# Mutating a minibinder against a Janibacter PRC-barrel protein

The target is a PRC-barrel domain-containing protein from Janibacter.

Target sequence: MKGKQMVVPDEGTSRALCRYLGRRVHSTDGRTLGVVADVLADARSGAVQWLVVRVAGMRPRYRTVPVNVSIEVRGRLVVPTSRHMLLAGPPVELGVALTSPDELRLRAHWTTH

Starting binder: MKTYKFRVDMYLELPGRLIAATRYDFRILADNEDEAEDKAEEAAREWLRENYPAYYKNFDKMKFQITGLEEVPAGEQ

The two are predicted to dock like this:
């Protein structure tokens, strides 16, 4: 770290990425679904597109949520799904790119729920 | 030997023009602030190895931002 150049997205992009990290995610019925463990943003625009949620529970299971289905209600990050339906979606590994087929599967999952 | 706390924001550019980002709040033992800062990269590497293998595989390509580095008073450990 000493002498190592830190290259991060611009301040607006960094602020957008950090808005979600570590936040608790809730269902519309108020139950905790998990915590945002990772975010995926468009590198050019800095717009956050996907949230990767560590689903609540003992096992480390990760599922991807499109940002556009989430809403902010009284400081809570809310997603219109249940734990069961979230876990029914495609599992993901953190730090891995979404391919076009992956993105299609995710969007289809979230359209039918 | 003292306890230092800090936050590391961790970024990885992925194929498809995506940036992945994660963060963790670390606590480590060090003799002073300079040593704590020097240890921060290794602390992040070990944490990623245990928790996020895909990030770990690309550790040398990742970017890091350390914030909030401070000594934790002995009574708060």
């Amino acid at each position: 770290m000493k002498g190592k150049q830190m290259v991060v997205p611009d301040e607006g992009t960094s602020r957008a990425l950090c808005r979600y990290l570590g936040r608790r995610v809730h269902s519309t019925d108020g139950r905790t679904l998990g915590v945002v463990a990772d975010v995926l943003a468009d590198a050019r625009s800095g717009a956050v597109q996907w949230l990767v949620v560590r689903v609540a529970g003992m096992r480390p299971r990760y599922r991807t949520v499109p940002v556009n289905v989430s809403i902010e209600v009284r400081g809570r990050l809310v997603v219109p799904t249940s734990r069961h339906m979230l876990l029914a979606g495609p599992p993901v590994e953190l730090g891995v790119a979404l391919t076009s087929p992956d993105e299609l599967r995710l969007r289809a999952h979230w359209t039918t729920h | 030997m003292k306890t230092y706390k800090f936050r590391v924001d961790m970024y990885l550019e992925l194929p498809g023009r995506l940036i992945a980002a994660t963060r963790y709040d670390f606590r480590i033992l060090a003799d002073n602030e300079d040593e704590a800062e020097d240890k921060a990269e290794e602390a992040a590497r070990e944490w990623l190895r245990e928790n996020y293998p895909a990030y770990y595989k690309n550790f040398d390509k990742m970017k890091f931002q350390i914030t909030g580095l401070e000594e934790v008073p002995a009574g708060e450990q």

All structures and effects on binding here are computed predictions, presumably reasonable but not measured.

## P15F

Problem: Binder P15 sits in a loop and only grazes target A97. What does P15F do?

Solution: Predicted affinity is much lower, and the variant cannot be placed reliably on the target. Proline may shape the turn between the first two strands in a way that phenylalanine cannot. The starting design remains the baseline.

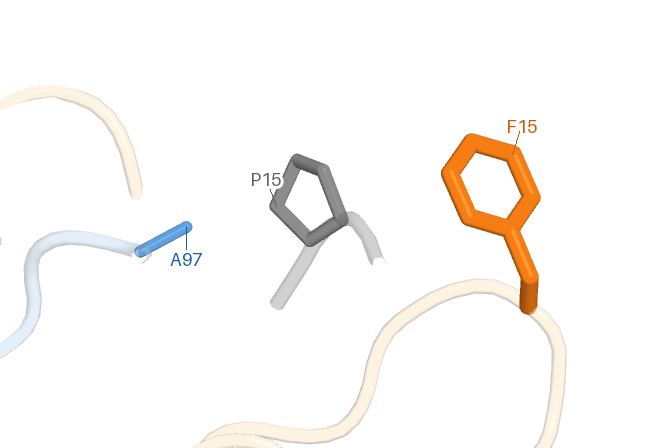
P15F is overlaid on the baseline pose near target A97, with the old side chain gray, the new one orange and target residues blue. Only one of the repeated predictions is pictured each time, with dashes for its possible hydrogen bonds; the text goes by what most predictions agree on, which may be fewer bonds.

## R17G

Problem: Binder R17, in strand 2, shares a backbone hydrogen bond with target A43 and lies near target R44. How does R17G fare?

Solution: The modelled interface improves, and this variant becomes the baseline. G17 keeps the backbone bond, so the gain probably comes from removing a positive charge that repels target R44.

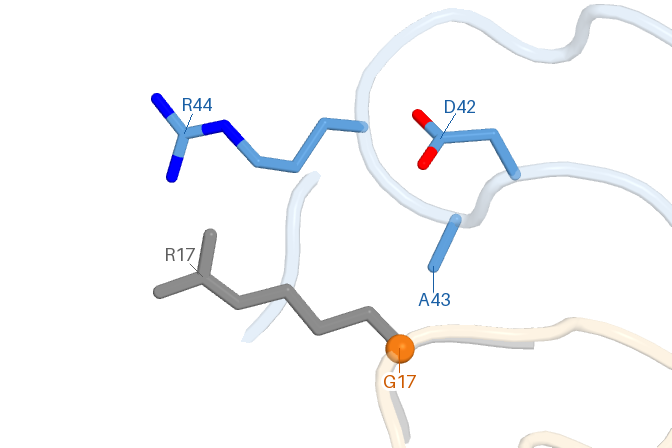
R17G is shown with target D42, A43 and R44.

## E41F

Problem: Binder E41, in helix 1, has no consistent target contact in the current baseline. What follows from E41F?

Solution: The mutation is predicted to improve binding and is carried forward. F41 rests against target K4 and M6, whose long side chains plausibly offer the ring a nonpolar surface.

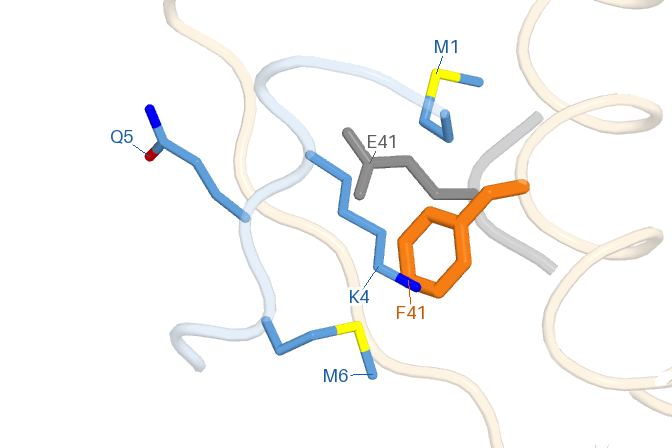
E41F appears beside target M1, K4, Q5 and M6.

## R23K and R45K

Problem: Binder R23, in strand 2, leans on target L21, while binder R45, in helix 1, has no regular target partner. What happens with R23K and R45K together?

Solution: The modelled interface deteriorates sharply, and neither mutation is kept. K23 still touches target L21 and K45 stays unengaged, but binder Y52 loses its hydrogen bond to target Y62. Preserving charge seems insufficient, though either mutation could be responsible.

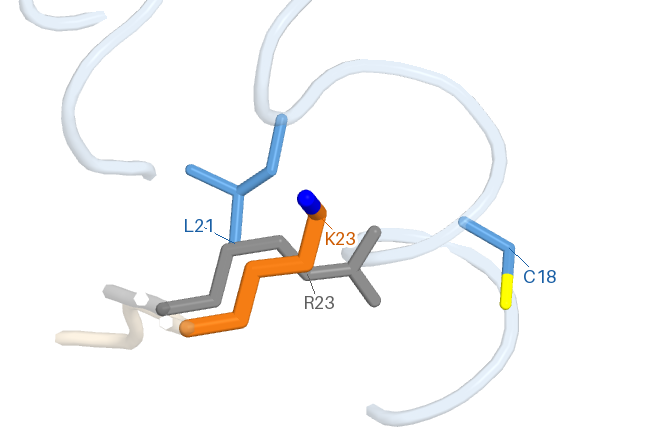
R23K is drawn with target C18 and L21.

## L14V

Problem: Binder L14, in strand 1, lies against target V96 and A97. What is the effect of L14V?

Solution: Predicted affinity is far lower, so L14 stays. V14 retains only the contact with target A97, and the hydrogen bond from binder Y52 to target Y62 disappears. Valine is probably too short to cover this target loop.

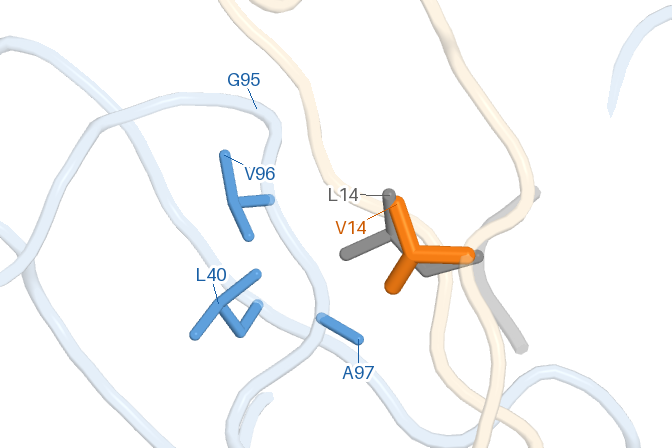
L14V is shown with target L40, G95, V96 and A97.

## L12D and Y52M

Problem: Binder L12, in strand 1, brushes target G95. Binder Y52, in a loop, contacts target L94 and Y62, hydrogen bonding to the latter. How do L12D and Y52M fare together?

Solution: The pair is predicted to impair binding severely and is dropped. No dependable binding arrangement emerges. Aspartate may destabilize the strand, and methionine lacks tyrosine's hydroxyl, but their effects cannot be separated.

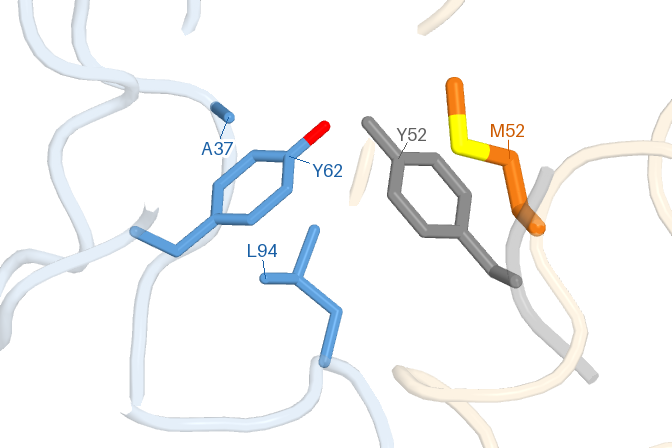
Y52M is overlaid on the baseline pose beside target A37, Y62 and L94.

## I19Q and T22S

Problem: In strand 2, binder I19 pairs its backbone with target A41 and touches target A43, while binder T22 hydrogen bonds to the backbone of target A37. What do I19Q and T22S do?

Solution: Predicted affinity is much lower, the binder's placement becomes uncertain, and the baseline stands. Both mutations remove beta-branched residues, which favor strands, so together they may loosen the segment that pairs with the target.

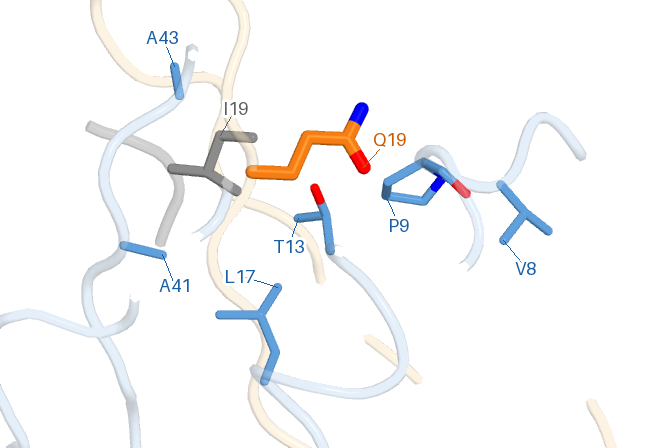
I19Q is superimposed on the baseline pose near target P9, L17, A41 and A43.

## R23F

Problem: Binder R23 contacts target L21. What changes with the aromatic substitution R23F?

Solution: The modelled interface deteriorates, and arginine is retained. F23 touches target L21 and G22, and binder R7 gains a hydrogen bond to the backbone of target L21. These added contacts do not explain the decline.

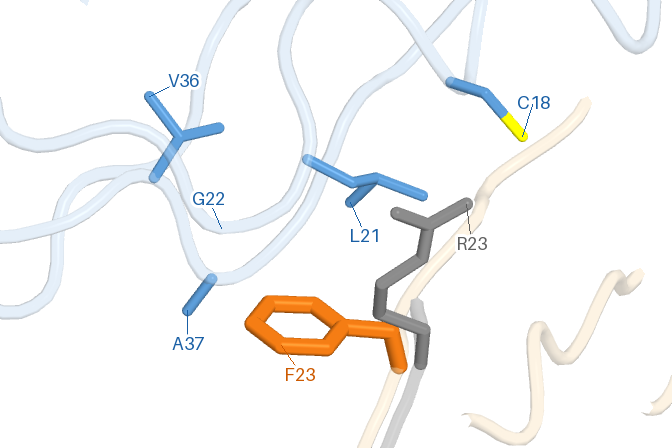
R23F appears with target C18, L21, G22, V36 and A37.

## R23I and P53Y

Problem: Binder R23 rests on target L21, and binder P53, in helix 2, skims target E93. What comes of combining R23I and P53Y?

Solution: This variant is predicted to impair binding greatly and is set aside. It yields no trustworthy complex. Position 23 may prefer arginine's reach and guanidinium group, as the lysine and phenylalanine variants also suggest, but losing proline could equally disturb the start of helix 2.

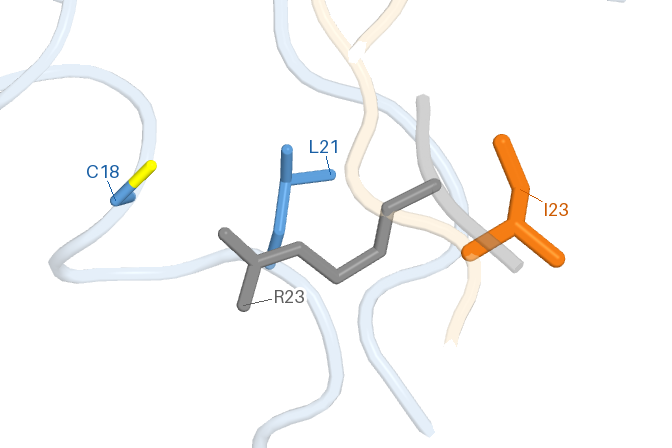
R23I is overlaid on the baseline pose beside target C18 and L21.

## F41Y

Problem: Binder F41 sits against target K4 and M6. What does adding a hydroxyl through F41Y do?

Solution: Predicted affinity is essentially unchanged, and the baseline keeps F41. Y41 contacts target K4 and Q5. The shared ring is probably what counts, with little added by the hydroxyl.

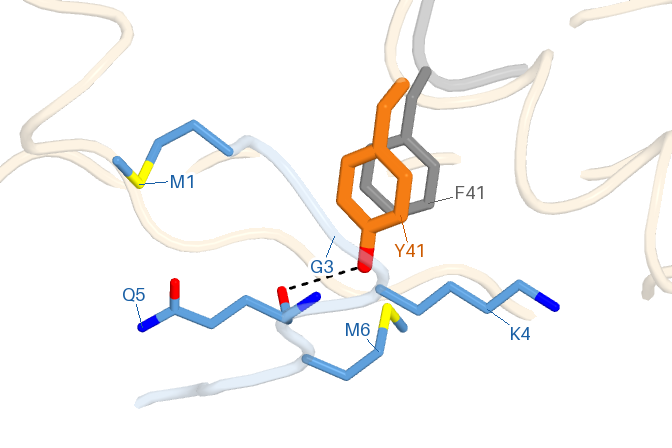
F41Y is drawn with target M1, G3, K4, Q5 and M6.

## F64E

Problem: Binder F64, in strand 3, makes only glancing contact with target Q5, M6 and V7. How does F64E fare?

Solution: The modelled interface deteriorates badly, leaving no reliable placement, so F64 stays. Such light contacts hardly explain the loss. The ring may instead support the binder's own core, where a charge would be costly.

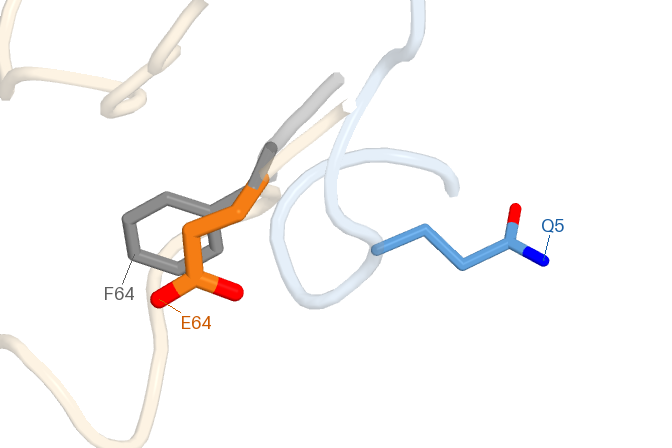
F64E is shown near target Q5.

## Y11F and Y52R

Problem: Binder Y11, in strand 1, touches target P9 and L17 and hydrogen bonds to target S14. Binder Y52 hydrogen bonds to target Y62 and lies against it and target L94. What follows from Y11F and Y52R?

Solution: Predicted affinity is much higher, and both mutations enter the baseline. F11 nestles among target P9, L17 and C18, while R52 forms a salt bridge with target D38 and still touches target L94.

Elsewhere, binder D9 meets target C18, binder R23 hydrogen bonds to the backbone of target L21, and binder Q65 bonds to target S14. Binder A21 loses its backbone bond to target D38, and binder F41 leaves target M6. A nonpolar ring on a hydrophobic patch and a new charge pair could both contribute.

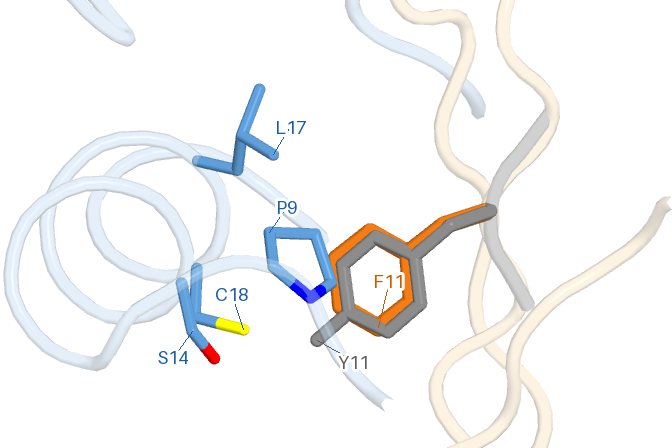
Y11F appears among target P9, S14, L17 and C18.

## R52V

Problem: Binder R52 now pairs with target D38 and contacts target L94. What is the effect of R52V?

Solution: The mutation is predicted to impair binding, so R52 remains. V52 keeps the contact with target L94 but cannot form the salt bridge, the likely cause of the decline. Binder L14 and Q65 also lose their links to target V96 and S14, respectively. Gains elsewhere, including the restored bond from binder A21 to target D38, apparently do not compensate.

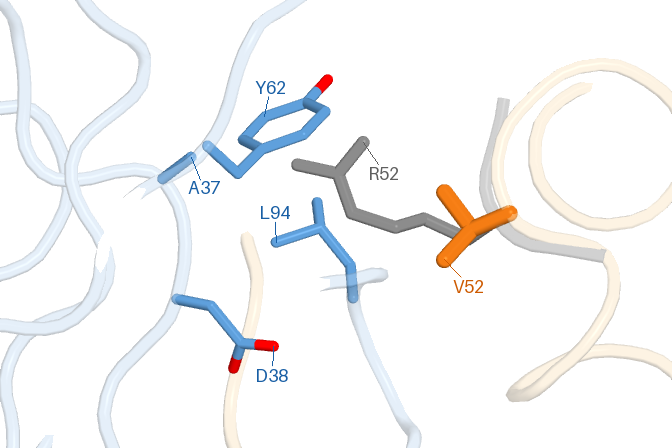
R52V is drawn with target A37, D38, Y62 and L94.

## A20P

Problem: Binder A20, in strand 2, lightly touches target V39, L40 and G95. What does A20P do?

Solution: Predicted affinity is far lower, no convincing complex forms, and alanine stays. Proline lacks an amide hydrogen and restricts the backbone. It probably distorts the strand between binder I19 and A21, which pair with target A41 and V39.

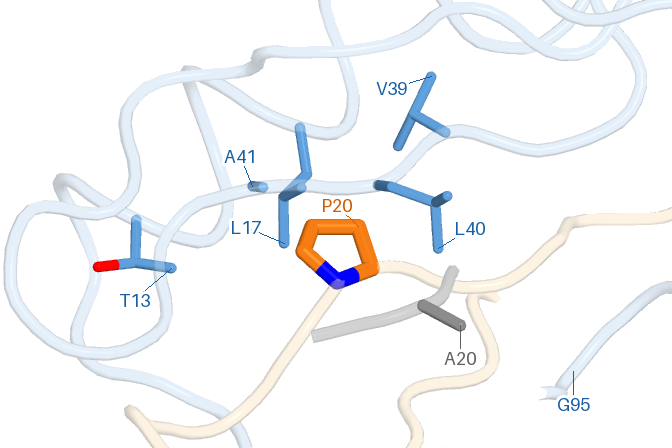
A20P is superimposed on the baseline pose near target V39, L40, A41 and G95.

## A21T and Y55R

Problem: Binder A21 pairs its backbone with target V39. Binder Y55, in helix 2, hydrogen bonds to target D38 and covers target L94 and G95. How do A21T and Y55R fare together?

Solution: The modelled interface deteriorates greatly, and the baseline holds. T21 keeps the pairing and touches target L17. R55 forms a salt bridge with target D38 and still meets target G95, but loses target L94, while several contacts shift elsewhere. A second arginine near target D38 may be a poor trade for the ring, or threonine may crowd the paired strands.

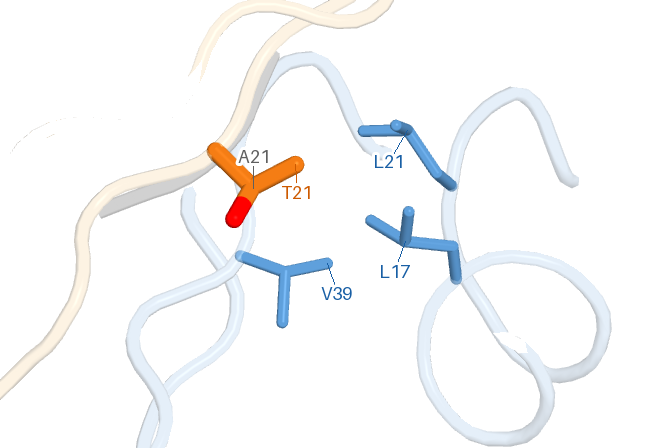
A21T is shown with target L17, L21 and V39.

## D9V and T22D

Problem: Binder D9, in strand 1, touches target C18, and binder T22 hydrogen bonds to the backbone of target A37. What happens with D9V and T22D?

Solution: Together they are predicted to impair binding severely, and neither is adopted. The binder's position becomes uncertain. Aspartate lacks threonine's hydroxyl and may repel target D38, although D9V could also contribute.

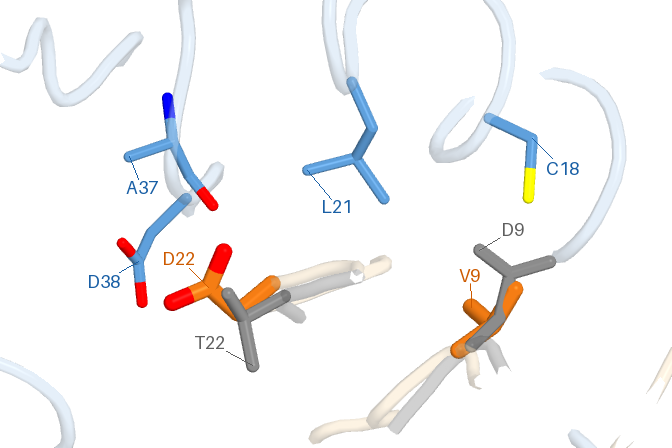
T22D and D9V are overlaid on the baseline pose with target C18, L21, A37 and D38.

## F11D and L18A

Problem: Binder F11 contacts target P9, L17 and C18, while binder L18, in strand 2, grazes target A41, D42, A43 and Q49. What comes of F11D and L18A?

Solution: Predicted affinity is much lower, with no credible placement, and the baseline is unchanged. A charged aspartate probably suits the hydrophobic patch poorly, and shortening L18 may remove further support.

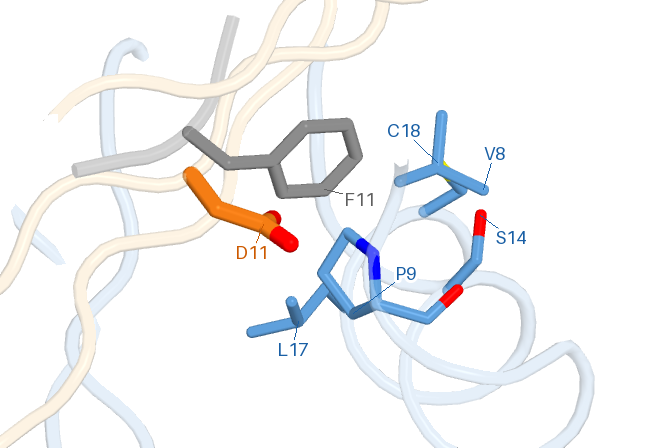
F11D is superimposed on the baseline pose near target V8, P9, S14, L17 and C18.

## What does this target want from a binder?

The best design overall carries Y11F, R17G, E41F and Y52R. Its interface is modelled with confidence, and its predicted affinity is much higher than that of the starting binder.

Final binder: MKTYKFRVDMFLELPGGLIAATRYDFRILADNEDEAEDKAFEAAREWLRENRPAYYKNFDKMKFQITGLEEVPAGEQ

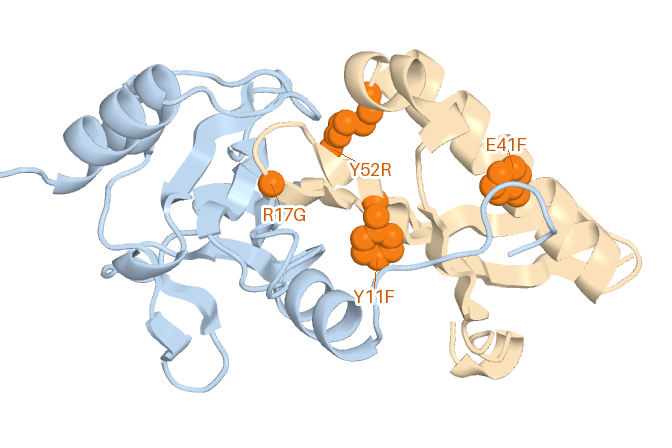
The final complex shows the target in pale blue and the binder in pale orange, with side chains that differ from the start as orange spheres.

The predictions favor a regular second strand, with binder G17, I19 and A21 pairing backbone to backbone with target A43, A41 and V39, and binder T22 hydrogen bonding to target A37. Around it, they favor substantial nonpolar side chains: phenylalanine at binder position 11 for target P9, L17 and C18, leucine at 14 for target G95 to A97, and an aromatic ring at 41 for target K4.

Near target D38 and L94, the preferred binder combination is arginine at 52 and tyrosine at 55. Arginine also fares best at binder position 23, beside target L21.

The predictions argue against a positive charge near target R44, proline within the pairing strand and a shorter side chain at binder position 14. Variants that put new acidic residues into the binder's strands all fare poorly, though only F64E is tested alone. Finally, the predictions favor keeping binder P15 and F64, which touch the target only lightly but may hold the binder in shape.